Swapping side chains on a helical minibinder for a sigma-70 region 2 protein

The target is an RNA polymerase sigma-70 region 2 domain-containing protein from unclassified Acidobacteriota, and the binder is a 66-residue minibinder.

Target sequence: MSTPLYKARPDPELVAMCLTGDATAWETLVRRYRRFIYSIPVKFGLQPQDAADIFQTVCVKWIEHLHELRDERKLKPWLFTTTTRQCLTLGLAKQREVGATDEQFEELFGPANDLDEMKISVERQQAIRDSVERLPARCRSLIEMLYLDGSFRTYQEISQIVGMPAASVGPNRARCLEKLKKILQKRGLE

Starting binder sequence: NLYDEIKSQFKSFVKKVLKAIKDLEEDDDLSDEEKKKKKKGYKALLKVFYNMFEEKKKRYFEELEQ

Predicted starting complex, target first:
Amino acid sequence: MSTPLYKARPDPELVAMCLTGDATAWETLVRRYRRFIYSIPVKFGLQPQDAADIFQTVCVKWIEHLHELRDERKLKPWLFTTTTRQCLTLGLAKQREVGATDEQFEELFGPANDLDEMKISVERQQAIRDSVERLPARCRSLIEMLYLDGSFRTYQEISQIVGMPAASVGPNRARCLEKLKKILQKRGLE
Amino acid sequence: NLYDEIKSQFKSFVKKVLKAIKDLEEDDDLSDEEKKKKKKGYKALLKVFYNMFEEKKKRYFEELEQ
């Protein structure tokens, strides 16, 4: 289990700790990026079993390339590119049955080296996580469970963990999202 | 059932890591020190996925009690 101190650490610090074999730092990074990594196979329409397999493969490759990923701006783009490549490999195998071409590949993902667009997306996603950390603790837990940690809990399960009536989860979700929107607006992010 | 799926996913991950370690040991281009560092990382990752598997297992059996 990651600790509050580990959850607060920026990616470069966690990566440095992972390089020493710190399993808690690894757990923190894996849990931080789980939803992001899983979101990519979903866009490809892949089944949950394929998404789980791709996630596992990406984590193994992450070890192999960890020393190259100390730079704050390299980790998330590398995860995106690596996960996308795994999804495309599966998609191209299916497209062989229907005659896919390189044009379909470029139409889906554009030029492989468009790092500026990846940097903008990475910066926005990091700003969203930072803004969530500024929410009141109950709101932070609610938003994390609903949107960020990749768990698919029911409102009843969430209500037990957060300590509110199940009927209150929806209204509190709406209120917490409005608070998050205000924090993002103050930071100039919408 | 769902528990069988959870076990299968973890076993599949263990197989991936064991293959990665075997490939690492057979890589003549890496120094012994580089192999040691990467193996340590794979072992840490196994611990992470084992903890995640145990978390899913506990959740599954807690749901059975409901």

Every structure and every outcome below comes from computation, and nobody has yet checked any of these effects at the bench.

Is the predicted binding of the minibinder to the target lower or higher after S12Y? Ser12 sits on the binder's first helix, where it lightly touches the target's Asp53 and Gln56.

Result: Lower, and by a large margin in the predictions. The starting design remains the parent sequence. The model no longer places Tyr12 with any confidence, so there are no new contacts to read. A likely reason is size: a bulky ring replaces a very small side chain at a close-packed spot.

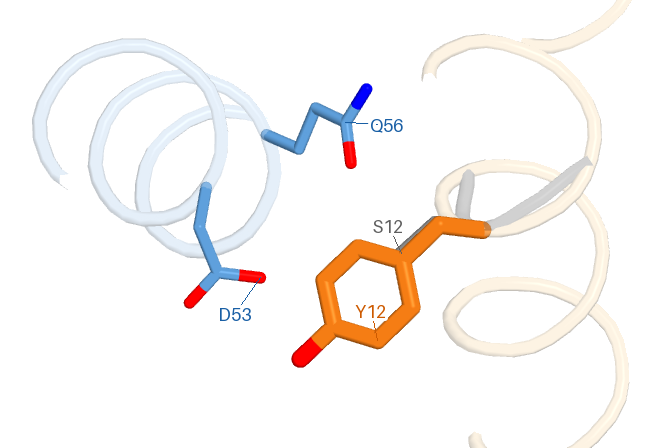
Close-up of S12Y, with the mutant laid onto the earlier design's pose: old side chain gray, new one orange, and target residues Asp53 and Gln56 blue. These views use one predicted model apiece and draw its polar contacts as dashes; only those that persist from model to model count as bonds in the text.

We are deciding which designs to keep, so should the E63S mutant be expected to bind the target worse than the parent sequence? Glu63 lies near the end of the second helix and has no lasting contact with the target.

Result: No, it is predicted to bind better, and E63S joins the parent sequence. Ser63 has no lasting contact with the target either. The swap removes a negative charge, but the contacts don't explain the gain.

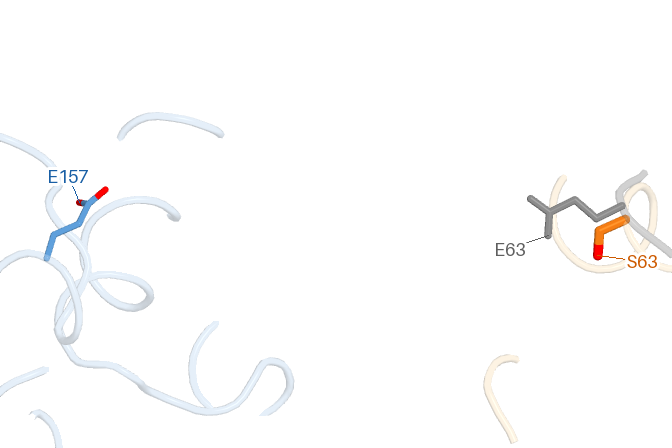
Close-up of E63S, with target residue Glu157 drawn.

Can we order V48Y without worrying about losing binding? Val48, on the second helix, packs against the target's Trp26, Glu27 and Val30.

Result: No, binding is predicted to drop, and the parent sequence stays as it is. Tyr48 still packs on Glu27 and Val30 and gains a hydrogen bond to Arg34, but it loses Trp26. Elsewhere, the binder's Lys16 loses its hydrogen bond to Gln56, and its Glu55 loses its salt bridge with Arg31. The larger, more polar side chain probably suits this greasy spot less well than compact valine.

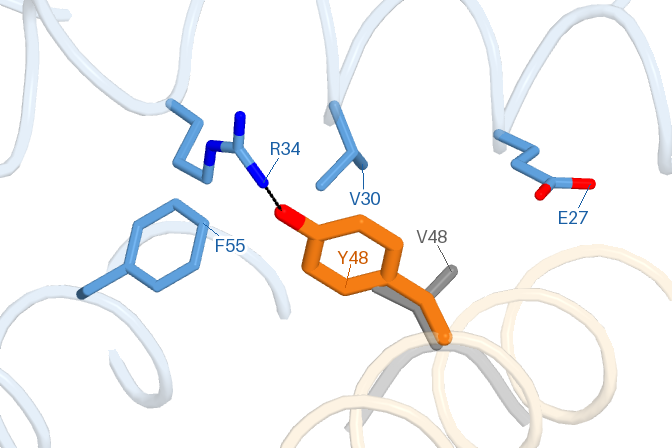
Close-up of V48Y, with the old binder laid onto the new pose and target residues Glu27, Val30, Arg34 and Phe55 drawn.

Imagine a version of this binder that differs from the parent sequence only by L45F. How would its affinity compare? Leu45 is on the second helix and packs on the target's Cys59 and Ile63.

Result: Much lower predicted affinity, so leucine stays. The model finds no trustworthy position for Phe45. Both side chains are hydrophobic, so the likelier problem is the size and flat shape of the aromatic ring.

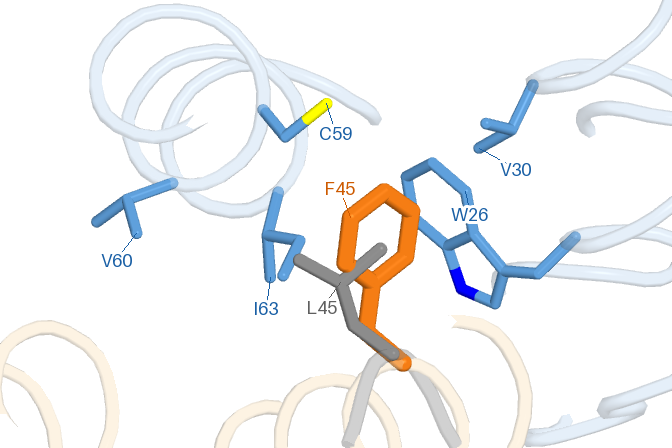
Close-up of L45F, with target residues Trp26, Val30, Cys59, Val60 and Ile63 drawn.

Does V17P/N51S/E55V confer improved recognition of the target? Val17, on the first helix, grazes Val60. On the second helix, Asn51 grazes Met1 and Glu27, while Glu55 forms a salt bridge with Arg31 despite having the like-charged Glu27 nearby.

Result: No, predicted recognition is much worse, and all three swaps are dropped. The whole pose shifts. Pro17 grazes Gln56 and Val60, Ser51 hydrogen-bonds to Arg31, and Val55 packs on Phe152 and Arg153 in place of the salt bridge. On the first helix, Gln9 loses its contacts with Ala52 and Gln56 while Phe13 picks up contacts with both. Proline tends to disrupt helices, so it is a natural suspect, but this mutant can't separate the three effects.

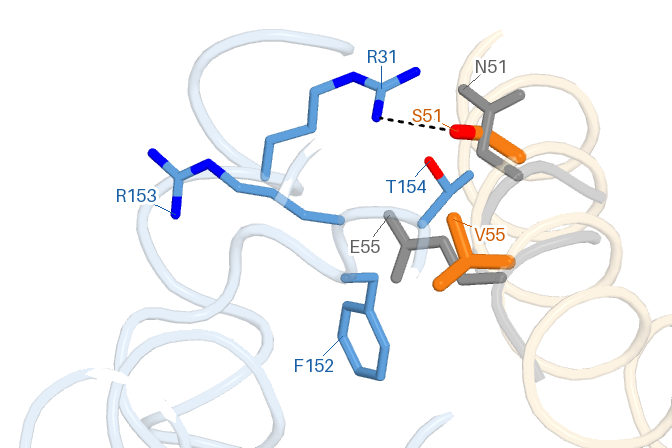
Close-up of N51S and E55V, with the old binder laid onto the new pose and target residues Arg31, Phe152, Arg153 and Thr154 drawn.

Is predicted binding lower or higher after K16R/L45S/F49Y? Lys16 pairs with the target's Asp53, hydrogen-bonds to Gln56 and packs on Gln56 and Thr57. Leu45 packs on Cys59 and Ile63, and Phe49 packs on Phe55, Gln56 and Cys59.

Result: Lower again, by a large margin in the predictions, and the parent sequence is unchanged. None of the three new side chains is placed with confidence. Serine and tyrosine both bring polarity to hydrophobic positions, which may contribute, but the share of each swap is unknown.

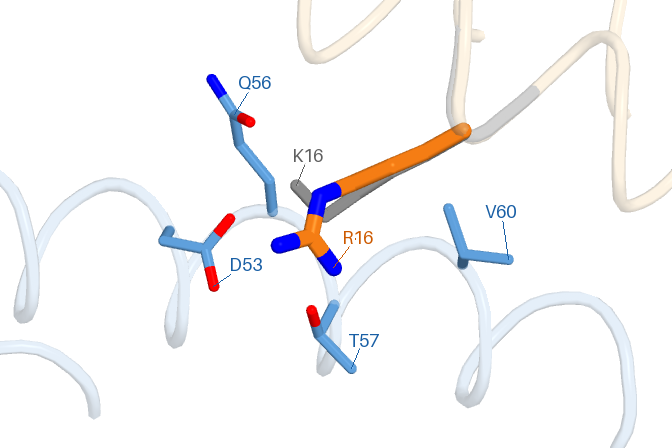
Close-up of K16R, with the mutant laid onto the earlier design's pose and target residues Asp53, Gln56, Thr57 and Val60 drawn.

Back at Ser12, with its light touch on Asp53 and Gln56: would the S12N mutant be expected to bind worse than the parent sequence?

Result: No, about the same in the predictions, so serine is kept. Asn12 still brushes Gln56 but not Asp53, and Lys16 loses its hydrogen bond to Gln56 and its packing on Thr57. Asparagine is polar and far smaller than tyrosine, which may be why this position accepts it.

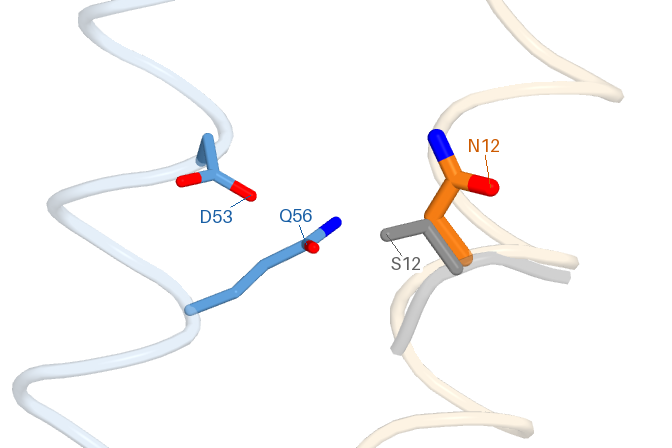
Close-up of S12N, with target residues Asp53 and Gln56 drawn.

Can we order N51L without worrying about losing binding? Asn51 only grazes Met1 and Glu27 of the target.

Result: Yes, predicted binding holds steady, though with no gain the swap isn't adopted. Leu51 makes the same slight contacts and adds one with Arg31, while Lys16 stops packing on Thr57. With so little contact before or after, this position probably has little influence.

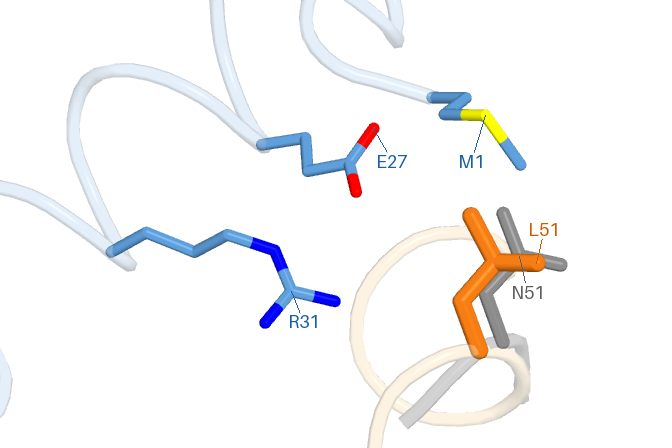
Close-up of N51L, with target residues Met1, Glu27 and Arg31 drawn.

Now take E55V as the only difference from the parent sequence. How would its affinity compare? Glu55 holds the salt bridge with the target's Arg31 and sits close to Glu27.

Result: Lower predicted affinity, so glutamate stays. Val55 packs on Phe152 and Arg153 instead, and Val48 loses its packing on Trp26. Losing the charge pair with Arg31 is the likely cost. The drop is smaller than for V17P/N51S/E55V, so this swap alone doesn't seem to account for that mutant's fall.

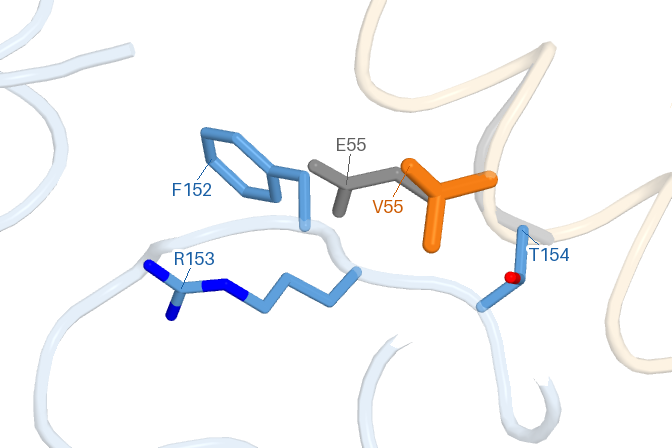
Close-up of E55V, with the old binder laid onto the new pose and target residues Phe152, Arg153 and Thr154 drawn.

Does K38R confer improved recognition of the target? Lys38, near the start of the second helix, hydrogen-bonds to the backbone of the target's Glu64.

Result: Yes, predicted recognition improves, and K38R joins E63S in the parent sequence. Arg38 packs on Ile63 and Glu64 rather than making that backbone hydrogen bond, and the binder's Tyr42 gains a hydrogen bond to Glu64. Lys16 loses its packing on Thr57. Arginine keeps the positive charge beside an acidic residue and offers a larger surface for packing, which plausibly helps.

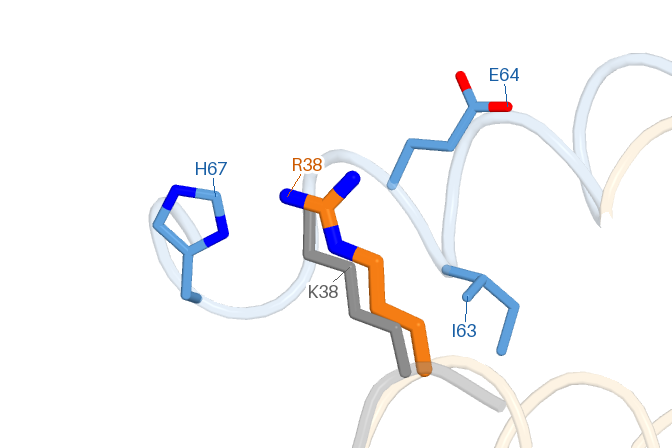
Close-up of K38R, with target residues Ile63, Glu64 and His67 drawn.

Is predicted binding lower or higher after K40R? Lys40 lightly touches Thr20 and Gly21 of the target.

Result: Neither; it is essentially the same, and lysine is kept. Arg40 makes the same light contacts with the same two residues. The charge is unchanged too, so a flat outcome is unsurprising.

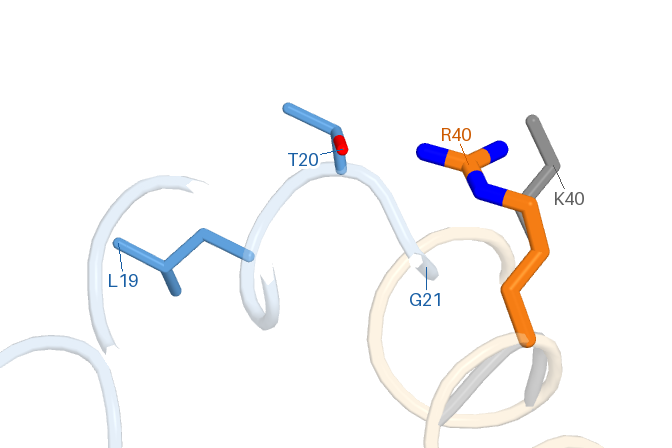
Close-up of K40R, with the old binder laid onto the new pose and target residues Leu19, Thr20 and Gly21 drawn.

Should we expect the F13W/A44M/E55N mutant to bind worse than the parent sequence? Phe13 packs on the target's Gln56, Ala44 packs on Ala23 and Trp26, and Glu55 pairs with Arg31.

Result: Yes, much worse in the predictions, and none of the swaps is kept. The model has no confident placement for any of the three new residues. Two of the swaps add bulk and the third removes the charge that pairs with Arg31. Any of these could hurt, and the mutant doesn't show which does.

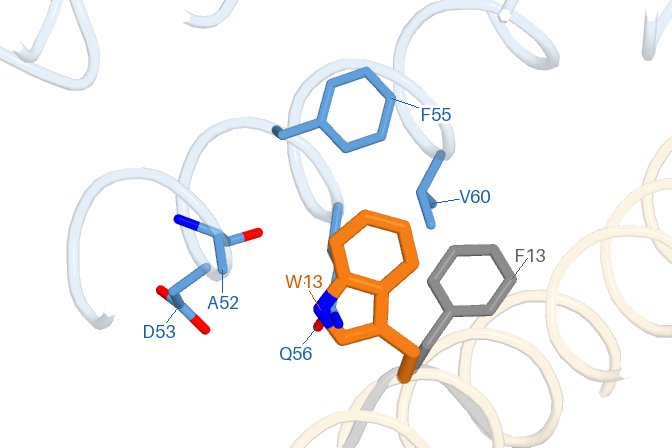
Close-up of F13W, with the mutant laid onto the earlier design's pose and target residues Ala52, Asp53, Phe55, Gln56 and Val60 drawn.

Can we order Y42D without worrying about losing binding? Tyr42 packs on the target's Ile63 and hydrogen-bonds to Glu64.

Result: No, predicted binding drops sharply, and tyrosine stays. Asp42 has no reliable position in the model. Aspartate lacks the ring that covers Ile63 and would bring a negative charge towards Glu64, which is also negative, so repulsion is a reasonable inference.

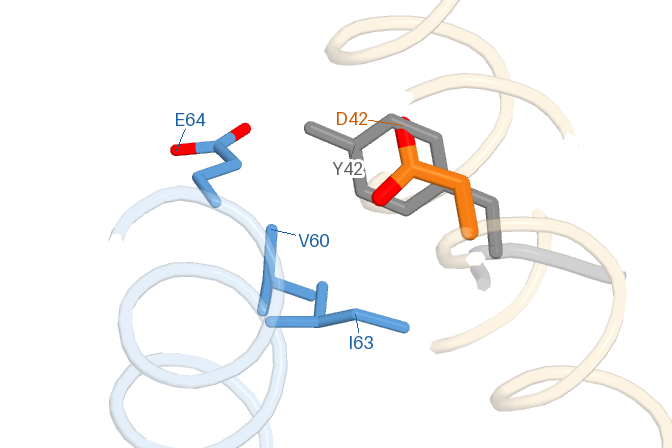
Close-up of Y42D, with target residues Val60, Ile63 and Glu64 drawn.

Imagine a binder that differs from the parent sequence by K37A/K47Q/V48L. How would its affinity compare? Lys37 grazes Leu19, Lys47 grazes Ala23, and Val48 packs on Trp26, Glu27 and Val30.

Result: Lower predicted affinity, so the parent sequence stands. Ala37 still grazes Leu19, and Gln47 has no lasting contact. Leu48 packs on Glu27, Val30 and Arg31 but no longer on Trp26, and Tyr42 loses its hydrogen bond to Glu64. Two positive charges also disappear. The cause could lie in any of these changes.

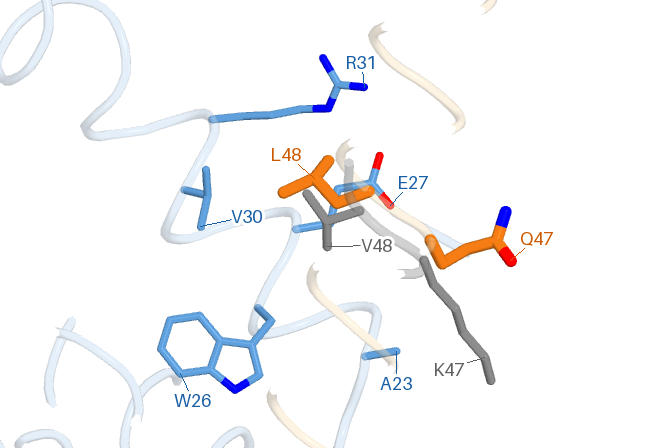
Close-up of K47Q and V48L, with target residues Ala23, Trp26, Glu27, Val30 and Arg31 drawn.

Does Q9N/K37R/M52F confer improved recognition? Gln9 packs on Ala52, and its backbone hydrogen-bonds to Gln56. Lys37 grazes Leu19, and Met52 packs on Val30 and Arg34.

Result: Yes, predicted recognition improves, and all three swaps enter the parent sequence. Asn9 keeps the backbone hydrogen bond but loses the packing on Ala52. Arg37 packs on Leu19 and His67 and hydrogen-bonds to His67 and to the backbone of Ile63. Phe52 packs on Val30, Arg31 and Phe55, and the binder's Glu34 gains a hydrogen bond to His67. The new contacts at 37 and 52 look like the likelier sources of the gain, but the swaps were not tested separately.

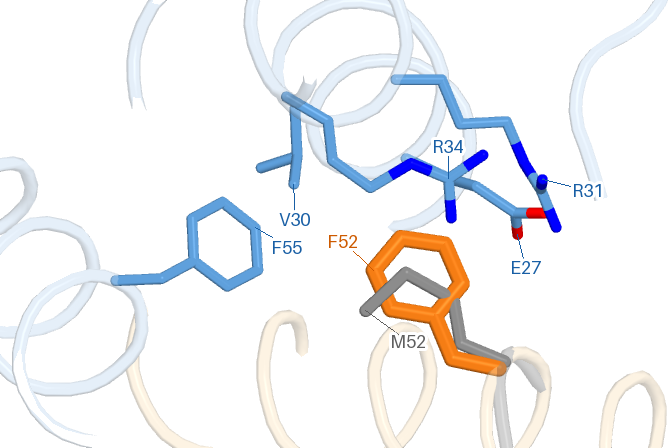
Close-up of M52F, with the old binder laid onto the new pose and target residues Glu27, Val30, Arg31, Arg34 and Phe55 drawn.

That last mutant is the overall best. It carries Q9N, K37R, K38R, M52F and E63S, and is predicted to bind far better than the starting design.

Final binder sequence: NLYDEIKSNFKSFVKKVLKAIKDLEEDDDLSDEEKKRRKKGYKALLKVFYNFFEEKKKRYFESLEQ

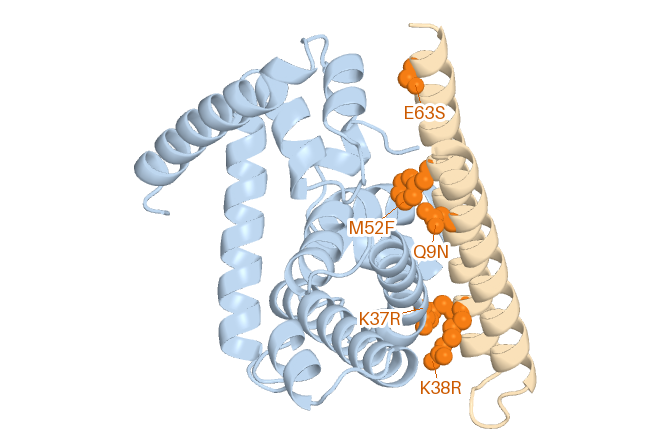
The whole final complex, with the target pale blue, the binder pale orange, and the side chains that differ from the start shown as orange spheres.

What does this target want from a binder? The predictions favor a hydrophobic strip on the second helix, facing Trp26, Val30, Phe55, Cys59 and Ile63. Position 45 wants leucine, since phenylalanine alone is costly. Position 48 favors compact valine: tyrosine is worse, and leucine came only in a losing group. Tyrosine suits position 42, where it covers Ile63 and can reach Glu64, and a negative charge there is best avoided. Ala44 and Phe49 are worth leaving alone, though their swaps were only tried in groups.

Charge matters around that strip. Glu55 should stay to pair with Arg31. Arginine is favored at 38, near Glu64, and probably at 37, near His67, while position 40 takes lysine or arginine equally. Phenylalanine at 52 looks promising, with the same doubt as 37 because the two arrived together.

On the first helix, position 12 needs something small and polar and should not carry a bulky ring. Lys16, which pairs with Asp53, and Phe13, which packs on Gln56, are sensible to keep, though neither was tested alone. Position 51 tolerates leucine, so it is a low priority. The benefit of serine at 63 is predicted but unexplained, so it is a result to note rather than a rule to reuse.